Editing a nanobody against a nucleotidyltransferase domain protein

The target is a polymerase beta nucleotidyltransferase domain-containing protein from Anaerolineae: MSIDIKAAKKSFVARQQKRFEQQETIRIAVLDKVRKAIPAIVARYADVEAVYLFGSILRPGAFTYDSDIDVAVEKISAEEYFRLWQDLETALPDWAIDLRDLPPDTNFTRQIYRTGEKIYGG

The starting binder is a nanobody of 123 residues: QVQLVESGGGLAQAGGSLRLSCAASGRTSSSAAMAWFRQPPGKEREFVAAGKLNSDYAYYADSVKGRFTISRDNAKNTVYLQMNSLKPEDTAVYYCAAEARGPFESAEAYKYWGQGTQVTVSS

Predicted starting complex, target first:
Amino acid sequence: MSIDIKAAKKSFVARQQKRFEQQETIRIAVLDKVRKAIPAIVARYADVEAVYLFGSILRPGAFTYDSDIDVAVEKISAEEYFRLWQDLETALPDWAIDLRDLPPDTNFTRQIYRTGEKIYGG
Amino acid sequence: QVQLVESGGGLAQAGGSLRLSCAASGRTSSSAAMAWFRQPPGKEREFVAAGKLNSDYAYYADSVKGRFTISRDNAKNTVYLQMNSLKPEDTAVYYCAAEARGPFESAEAYKYWGQGTQVTVSS
């Protein structure tokens, strides 16, 4: 007895659509939360000029329960970097925070300016 | 599971140098903190230095700032502690720790620990 290939394909597509929708619900909720929480935290850091989100949190279907929240910060000292990272981890305990600096005149910084979402700064 | 193995400890004279290594096996998060702690004889374990695999930034305890440097070799999944201008007060068992979430100066924040390597600094 052969397996019904059409029914198996339809069931597979339905499961993939449900996974996509579940992941998107999580991504949208986390994105909304970080857009509010991160600027409030960063406002305590006087020298920080800008903060961007980047990575999978900005891409539909790409953010999963084990993804990092990718955050880039412009103008921060080494001591403030670790303090900010600790503050972000404390405020968002369900997620690992990938905190990156934005050194001038690098390909990474140019990509963040081009494709990132600025959530703090002028 | 992550296993951390320290090496490079030993006996040094005051004013001398040692370089500690911490090799990690298994997957560690490049966005989480890795650190060195130390336990002097008869004292509690204390924070020495922290770094992250995806950043050149490092944080140091005041007692070692300017004398110790944390660095890494990501290809070897290894973190180093260069200890210069050693003092008898630096005598301790040095521990590597990995995967901190949040309070990176607190030992309780670190998920994985090495076995420790003895550093002894004589006068």

The site on the target combines a helix bearing the aromatic residues Tyr81, Phe82 and Trp85 with a strand running from Ile97 to Asp101. Acidic side chains, including Glu79, Glu89 and Asp98, offer polar partners. The binder reaches this surface with all three of its binding loops, CDR1, CDR2 and CDR3. Residues are numbered sequentially along each chain, not by an antibody scheme.

Every structure and binding effect described here is computed rather than measured. Each variant is made from, and compared with, the working design, meaning the best one so far.

Would you keep the Tyr57Leu variant or drop it?

Result: Keep it; predicted binding improves. In CDR2, Tyr57 lies against the target's Ile76, Ser77, Ala78, Tyr81 and Asp101 and hydrogen-bonds to the Ile76 backbone. Leucine retains only the Ala78, Tyr81 and Asp101 contacts, while binder Ser55 gains a hydrogen bond to Asp101. The smaller side chain may let the loop settle more comfortably. This variant becomes the working design.

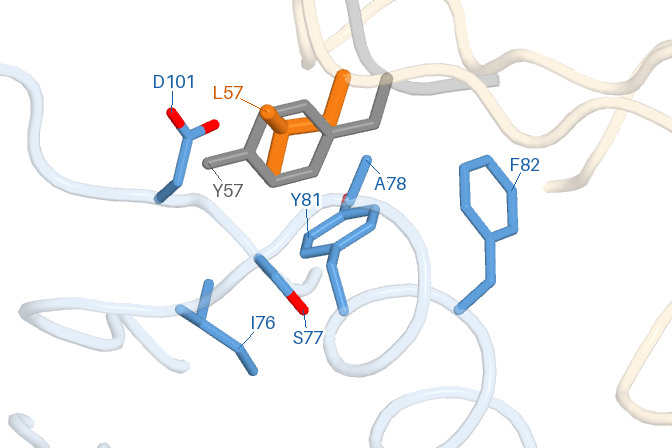
Tyr57Leu near target Ile76, Ala78, Tyr81 and Asp101, with the old side chain gray, the new one orange and target residues blue. The close-ups each come from a single predicted structure, whose polar contacts are dashed; the text follows the consensus of the predictions, so the two can differ.

Which way does affinity move with Ser31Ala + Ser55Arg + Gly102Gln?

Result: Sharply downward, in the prediction. Ala31 cannot make serine's hydrogen bond to target Asp68. Arg55 gives up target Tyr81 and Asp101 and brings its positive charge close to target Arg100, with which binder Asn54 loses contact. Gln102 adds packing against target Trp85 and Gln86. Charge repulsion is a plausible cause, though the edits cannot be judged separately.

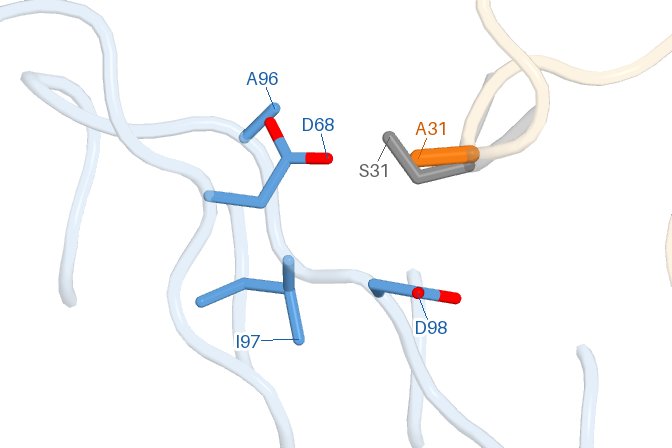
Ser31Ala with target Asp68, Ala96, Ile97 and Asp98.

Put plainly, does Ala33Ile + Ser55Asn + Ala100Ile help or harm binding?

Result: It harms modelled binding badly. Both isoleucines touch target Trp85, and Ile33 also reaches Phe82. Asn55 keeps the hydrogen bond to target Asp101 but leaves Tyr81. Binder Lys52 gains a bond to the target's Leu99 backbone yet comes away from Phe82 and Trp85, and binder Ser31 parts from target Asp98. The added bulk may crowd the lysine off the aromatic patch.

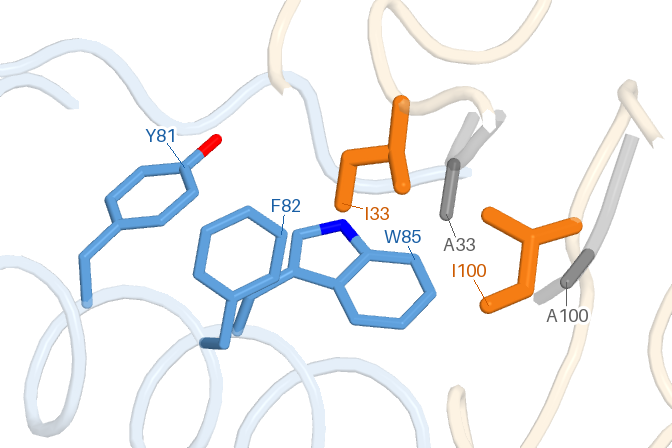
Ala33Ile + Ala100Ile beside target Tyr81, Phe82 and Trp85.

Would you expect Tyr59Ala to stabilise or destabilise the complex?

Result: The complex is predicted to be much less stable. Tyr59 in CDR2 rests against Glu79 and Phe82 of the target helix, whereas alanine reaches only Phe82. A methyl group covers far less surface than a ring, which probably accounts for the loss.

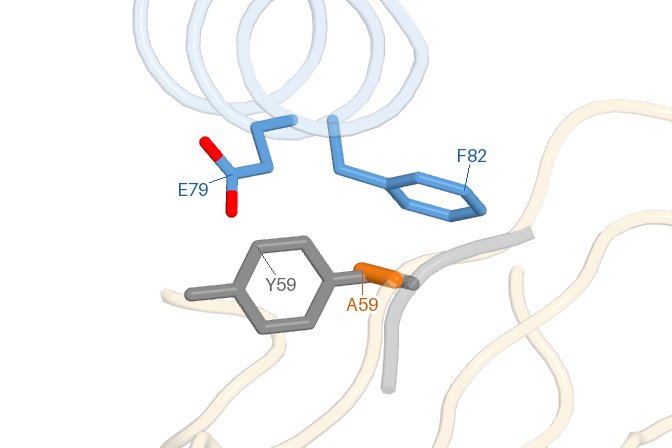
Tyr59Ala with target Glu79 and Phe82.

Is binding gained or reduced with Ser31Gly + Asn54His + Gly102Asn?

Result: Gained, as computed. Gly31 gives up serine's contacts with target Asp68 and Asp98. His54 stays against target Arg100 without asparagine's hydrogen bonds, and binder Ser30 now bonds to Asp98 instead. In CDR3, where glycine only grazed the helix, Asn102 meets target Gln86 and hydrogen-bonds to Thr90. Binder Arg101 also gains contact with target Glu89 and a bond to the Ile97 backbone. Closer engagement of CDR3 may outweigh the losses, but no single edit can take the credit. All three enter the working design.

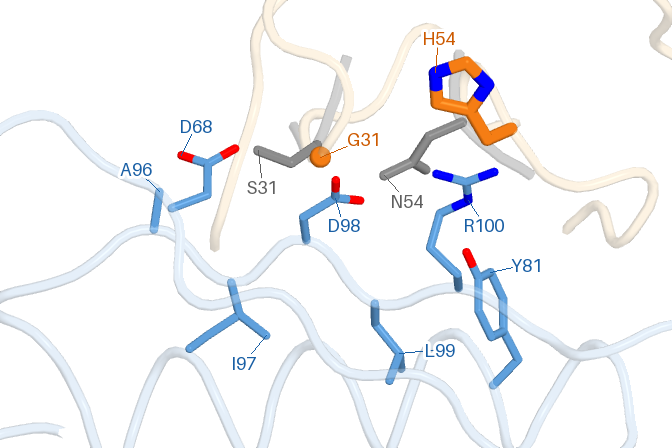
Ser31Gly + Asn54His near target Asp68, Asp98 and Arg100.

In your view, does Ser30Lys + Tyr59Met + Asn102Thr make the binder stick better?

Result: No, predicted binding is far worse. Lys30 trades a hydrogen bond to target Asp98 for a salt bridge with Asp70 and packing against Asp68 and Asp98. Met59 touches the same residues as tyrosine, but without a flat ring. Thr102 reaches target Glu89 but loses the Thr90 bond, and binder Arg101 lets go of target Ala96 and Ile97. A new salt bridge does not guarantee a better interface.

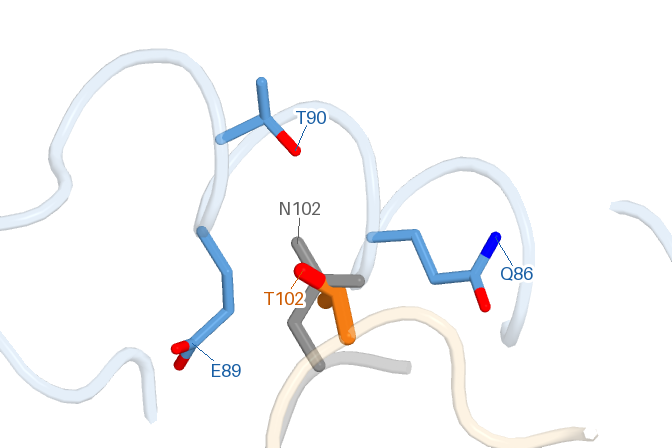
Asn102Thr with target Gln86, Glu89 and Thr90.

Would you keep or drop Ser55Arg + Leu57Gly + Ala58Leu?

Result: Drop it; computed binding suffers greatly. In the working design, Ser55 and Leu57 together engage target Ala78, Tyr81 and Asp101, while Ala58 hardly reaches the target. The variant has no reliably predicted placement, so its contacts cannot explain the result. Removing leucine while enlarging nearby residues may spoil the fit of CDR2.

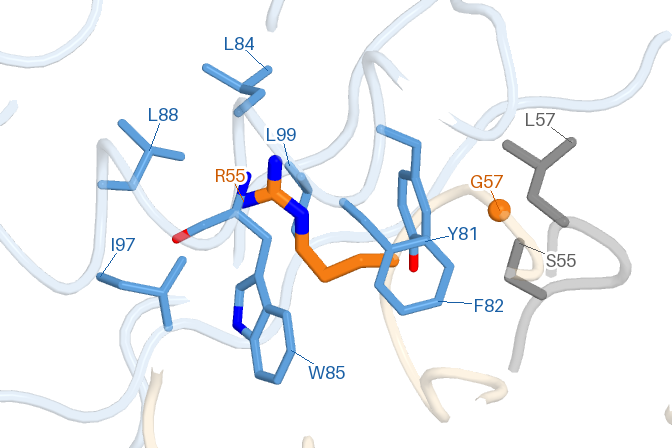
Ser55Arg + Leu57Gly laid onto the working design's pose, near target Tyr81, Phe82, Trp85 and Leu99.

In which direction does affinity move with Tyr59Glu?

Result: Predicted affinity falls steeply. Glutamate still touches target Phe82 but loses Glu79, and binder Arg101 loses its contacts with target Glu89 and Ile97. As with alanine, the missing ring is a likely cause, and here a negative charge near the target's Glu79 may add repulsion.

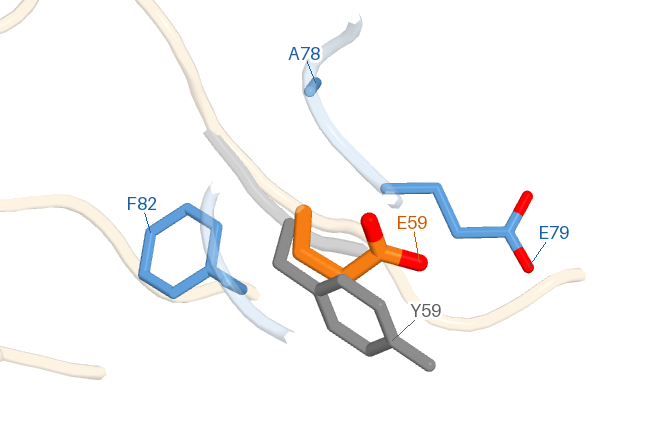
Tyr59Glu beside target Ala78, Glu79 and Phe82.

Does Ala100Gly help or harm binding?

Result: It helps, according to the prediction. This CDR3 position only brushes target Trp85 with either residue, and the changes appear elsewhere. Binder Ala50 meets target Phe82, while binder Asn102 settles against Trp85 and moves its hydrogen bond from target Thr90 to Glu89. Binder Arg101 loses its packing against that glutamate. Glycine may give the loop room or flexibility to seat itself better. The edit joins the working design.

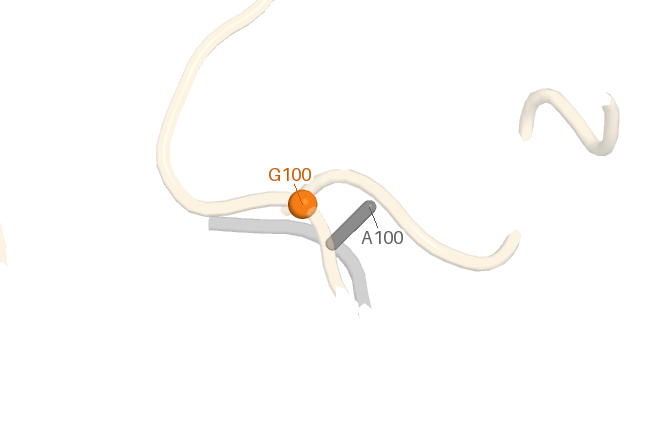
Ala100Gly, with no target residue close enough to be drawn.

Would you expect Phe104Thr to make the complex more stable or less?

Result: Far less stable, as modelled. Phe104 in CDR3 lies against target Phe82 and Gln86, whereas threonine touches Phe82 and Trp85. The effect spreads to CDR2, where Ala50 loses target Phe82 and Tyr59 loses target Glu79. The large ring probably helps position the binder on the helix in a way that a small polar residue cannot.

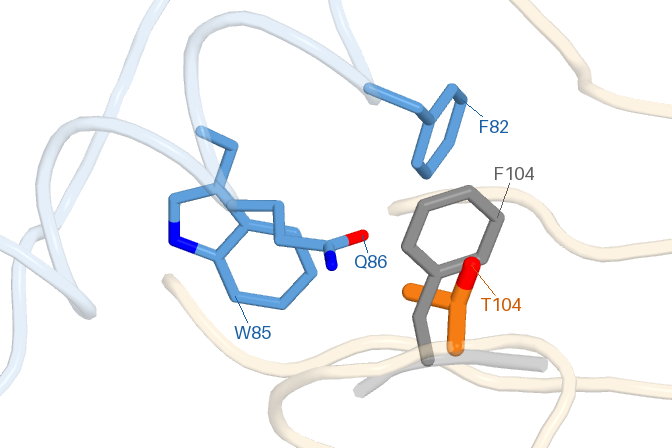
Phe104Thr with target Phe82, Trp85 and Gln86.

Is binding gained or reduced with Tyr59Phe?

Result: Neither; predicted binding is about the same. Phenylalanine keeps tyrosine's contacts with target Glu79 and Phe82. Set beside the alanine and glutamate variants, this suggests that the ring matters and the hydroxyl is dispensable. The working design retains Tyr59.

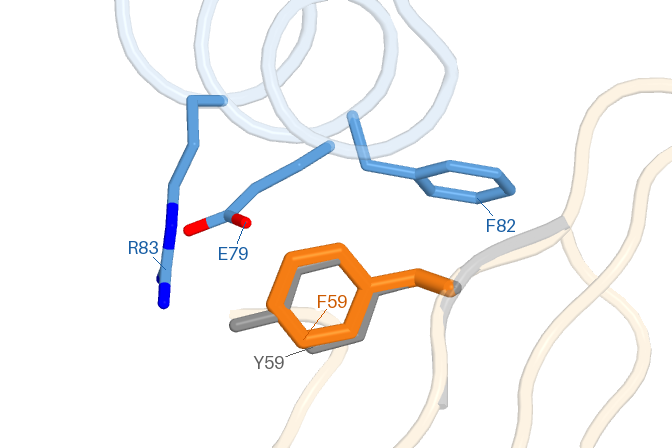
Tyr59Phe near target Glu79, Phe82 and Arg83.

Does Ser55Thr make the binder stick better to the target?

Result: No, computed binding stays roughly where it is. Threonine, like serine, touches target Tyr81 and hydrogen-bonds to Asp101, so a small hydroxyl-bearing residue seems to suit this spot. Binder Lys52 gains a hydrogen bond to target Tyr81 with no clear benefit. Ser55 stays.

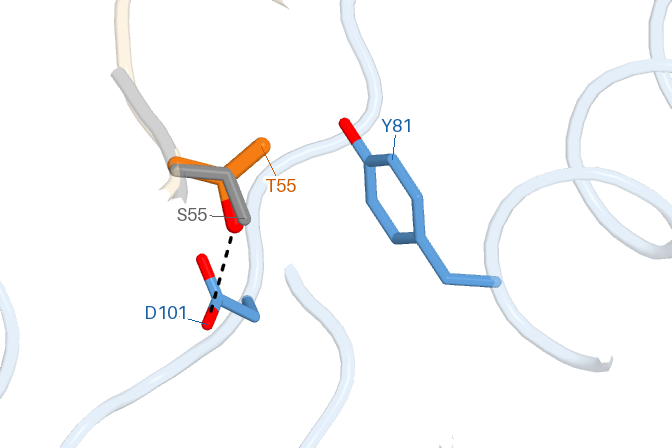
Ser55Thr with target Tyr81 and Asp101.

Is Lys52Met a variant to keep or to drop?

Result: Drop it; binding is predicted to suffer severely. Lys52 in CDR2 lays its long side chain against target Tyr81, Phe82 and Trp85 and hydrogen-bonds to the Leu99 backbone. Methionine preserves the packing but not the bond, and binder Arg101 also loses its bond to target Ile97. Lysine's charged tip therefore seems important, as a hydrogen-bond donor and perhaps through attraction to the aromatic rings.

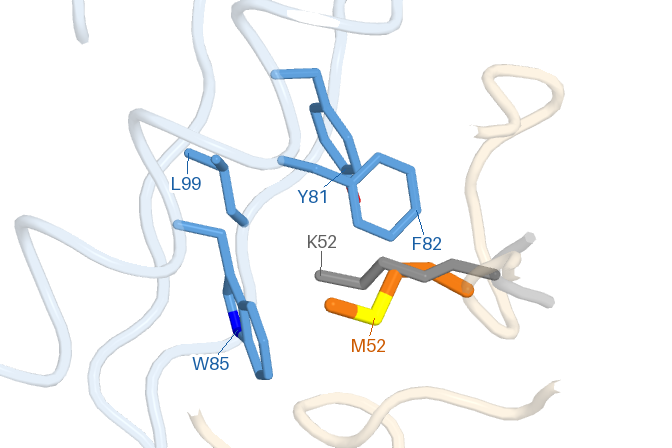
Lys52Met among target Tyr81, Phe82, Trp85 and Leu99.

Where does affinity go with Phe104Asn?

Result: Far downward, by the computation. Phenylalanine rests on target Phe82 and Gln86, but the asparagine variant yields no trustworthy bound arrangement to compare. The outcome echoes that of threonine, again suggesting that a small polar side chain cannot replace this ring.

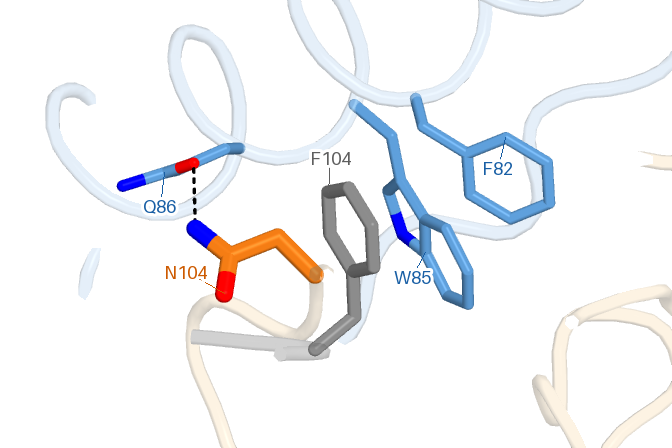
Phe104Asn beside target Phe82, Trp85 and Gln86.

Plainly, is binding helped or harmed by Ser30Ile + Ala33Glu + Leu57Thr?

Result: It is predicted to be greatly harmed. In the working design, Ser30 bonds to target Asp98, Ala33 sits against target Trp85, and Leu57 covers target Ala78, Tyr81 and Asp101. The variant's position is too uncertain for new contacts to be read. Isoleucine lacks the hydroxyl, glutamate puts charge at a nonpolar contact, and threonine offers less hydrophobic surface, so any of them could contribute.

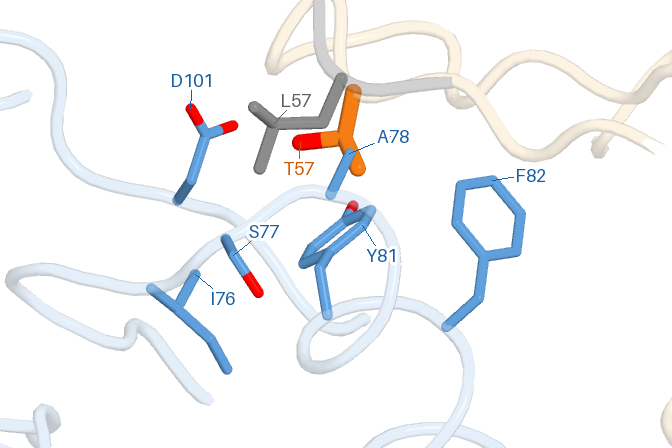
Leu57Thr laid onto the working design's pose, near target Ala78, Tyr81 and Asp101.

Would you expect Ser30Tyr + Lys52His + Leu57Ile to stabilise or destabilise the complex?

Result: Strong destabilisation is predicted. The edits replace the binder residues that bond to target Asp98 and Leu99 and reshape the one beside target Ala78. No dependable structure emerges to show what takes their place. The methionine variant makes the loss of Lys52 a reasonable suspect, though the other edits may share the blame.

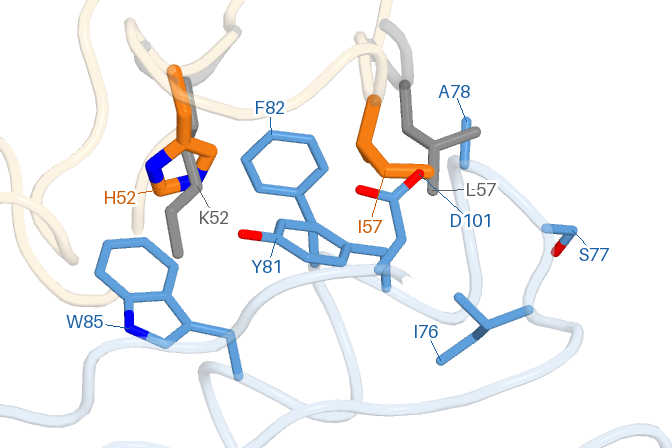
Lys52His + Leu57Ile with target Ala78, Tyr81, Phe82 and Trp85.

Is binding gained or reduced with Phe104Trp?

Result: Neither; modelled binding is essentially unchanged. Tryptophan keeps the contacts with target Phe82 and Gln86 and extends to Arg83. Either aromatic residue appears to supply what threonine and asparagine lack, with no evident reward for extra size. Phe104 stays.

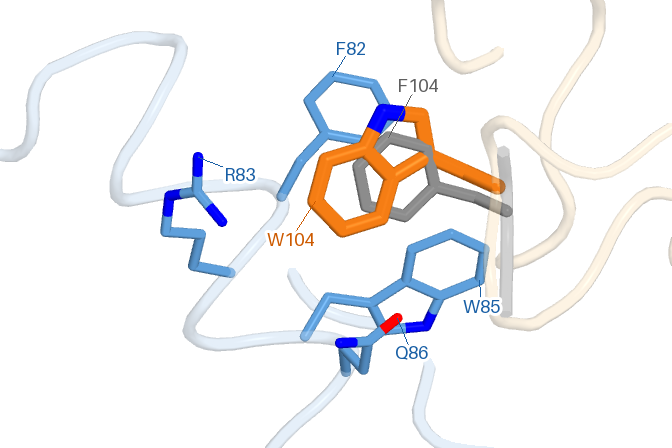
Phe104Trp near target Phe82, Arg83, Trp85 and Gln86.

The best design overall carries Ser31Gly + Asn54His + Tyr57Leu + Ala100Gly + Gly102Asn. It is predicted to bind far better than the starting nanobody, and its interface is modelled with confidence.

Its sequence is: QVQLVESGGGLAQAGGSLRLSCAASGRTSSGAAMAWFRQPPGKEREFVAAGKLHSDLAYYADSVKGRFTISRDNAKNTVYLQMNSLKPEDTAVYYCAAEGRNPFESAEAYKYWGQGTQVTVSS

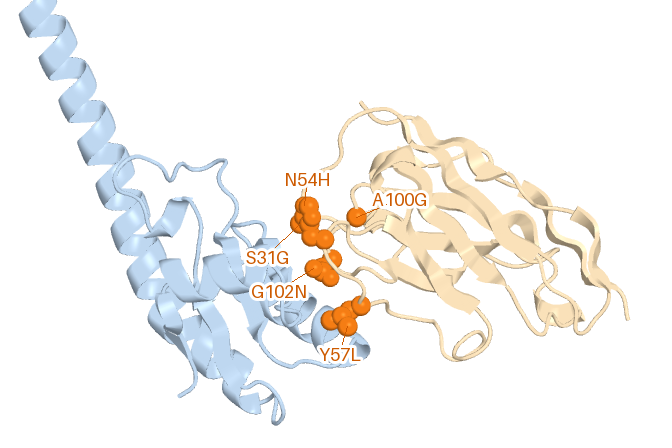
The whole final complex, with the target pale blue, the binder pale orange and the side chains that differ from the start as orange spheres.

For this target, the predictions favor a binder that covers the helix's aromatic patch and makes hydrogen bonds around it. Single edits give the clearest guidance. Binder positions 59 and 104 want aromatic rings against target Phe82, with tyrosine or phenylalanine at 59 and phenylalanine or tryptophan at 104. Position 52 favors lysine, which spans the target's aromatic residues and reaches its Leu99 backbone. Leucine is preferred to tyrosine at 57 and glycine to alanine at 100, while either serine or threonine at 55 can bond to target Asp101.

Other contacts support the final interface, though their individual worth is less certain. Binder Ser30 bonds to target Asp98, binder His54 lies against target Arg100, and the binder's small Ala33 and Ala50 fit against target Trp85 and Phe82 respectively. In CDR3, Arg101 forms a salt bridge with target Glu89 and bonds to the Ile97 backbone, while Asn102 hydrogen-bonds to the same glutamate.

The predictions argue against small or acidic replacements at binder position 59, small polar ones at 104, and removing the charged tip at 52. More tentatively, since these edits come only in combinations, they also disfavor arginine at 55 and bulk or charge at 33.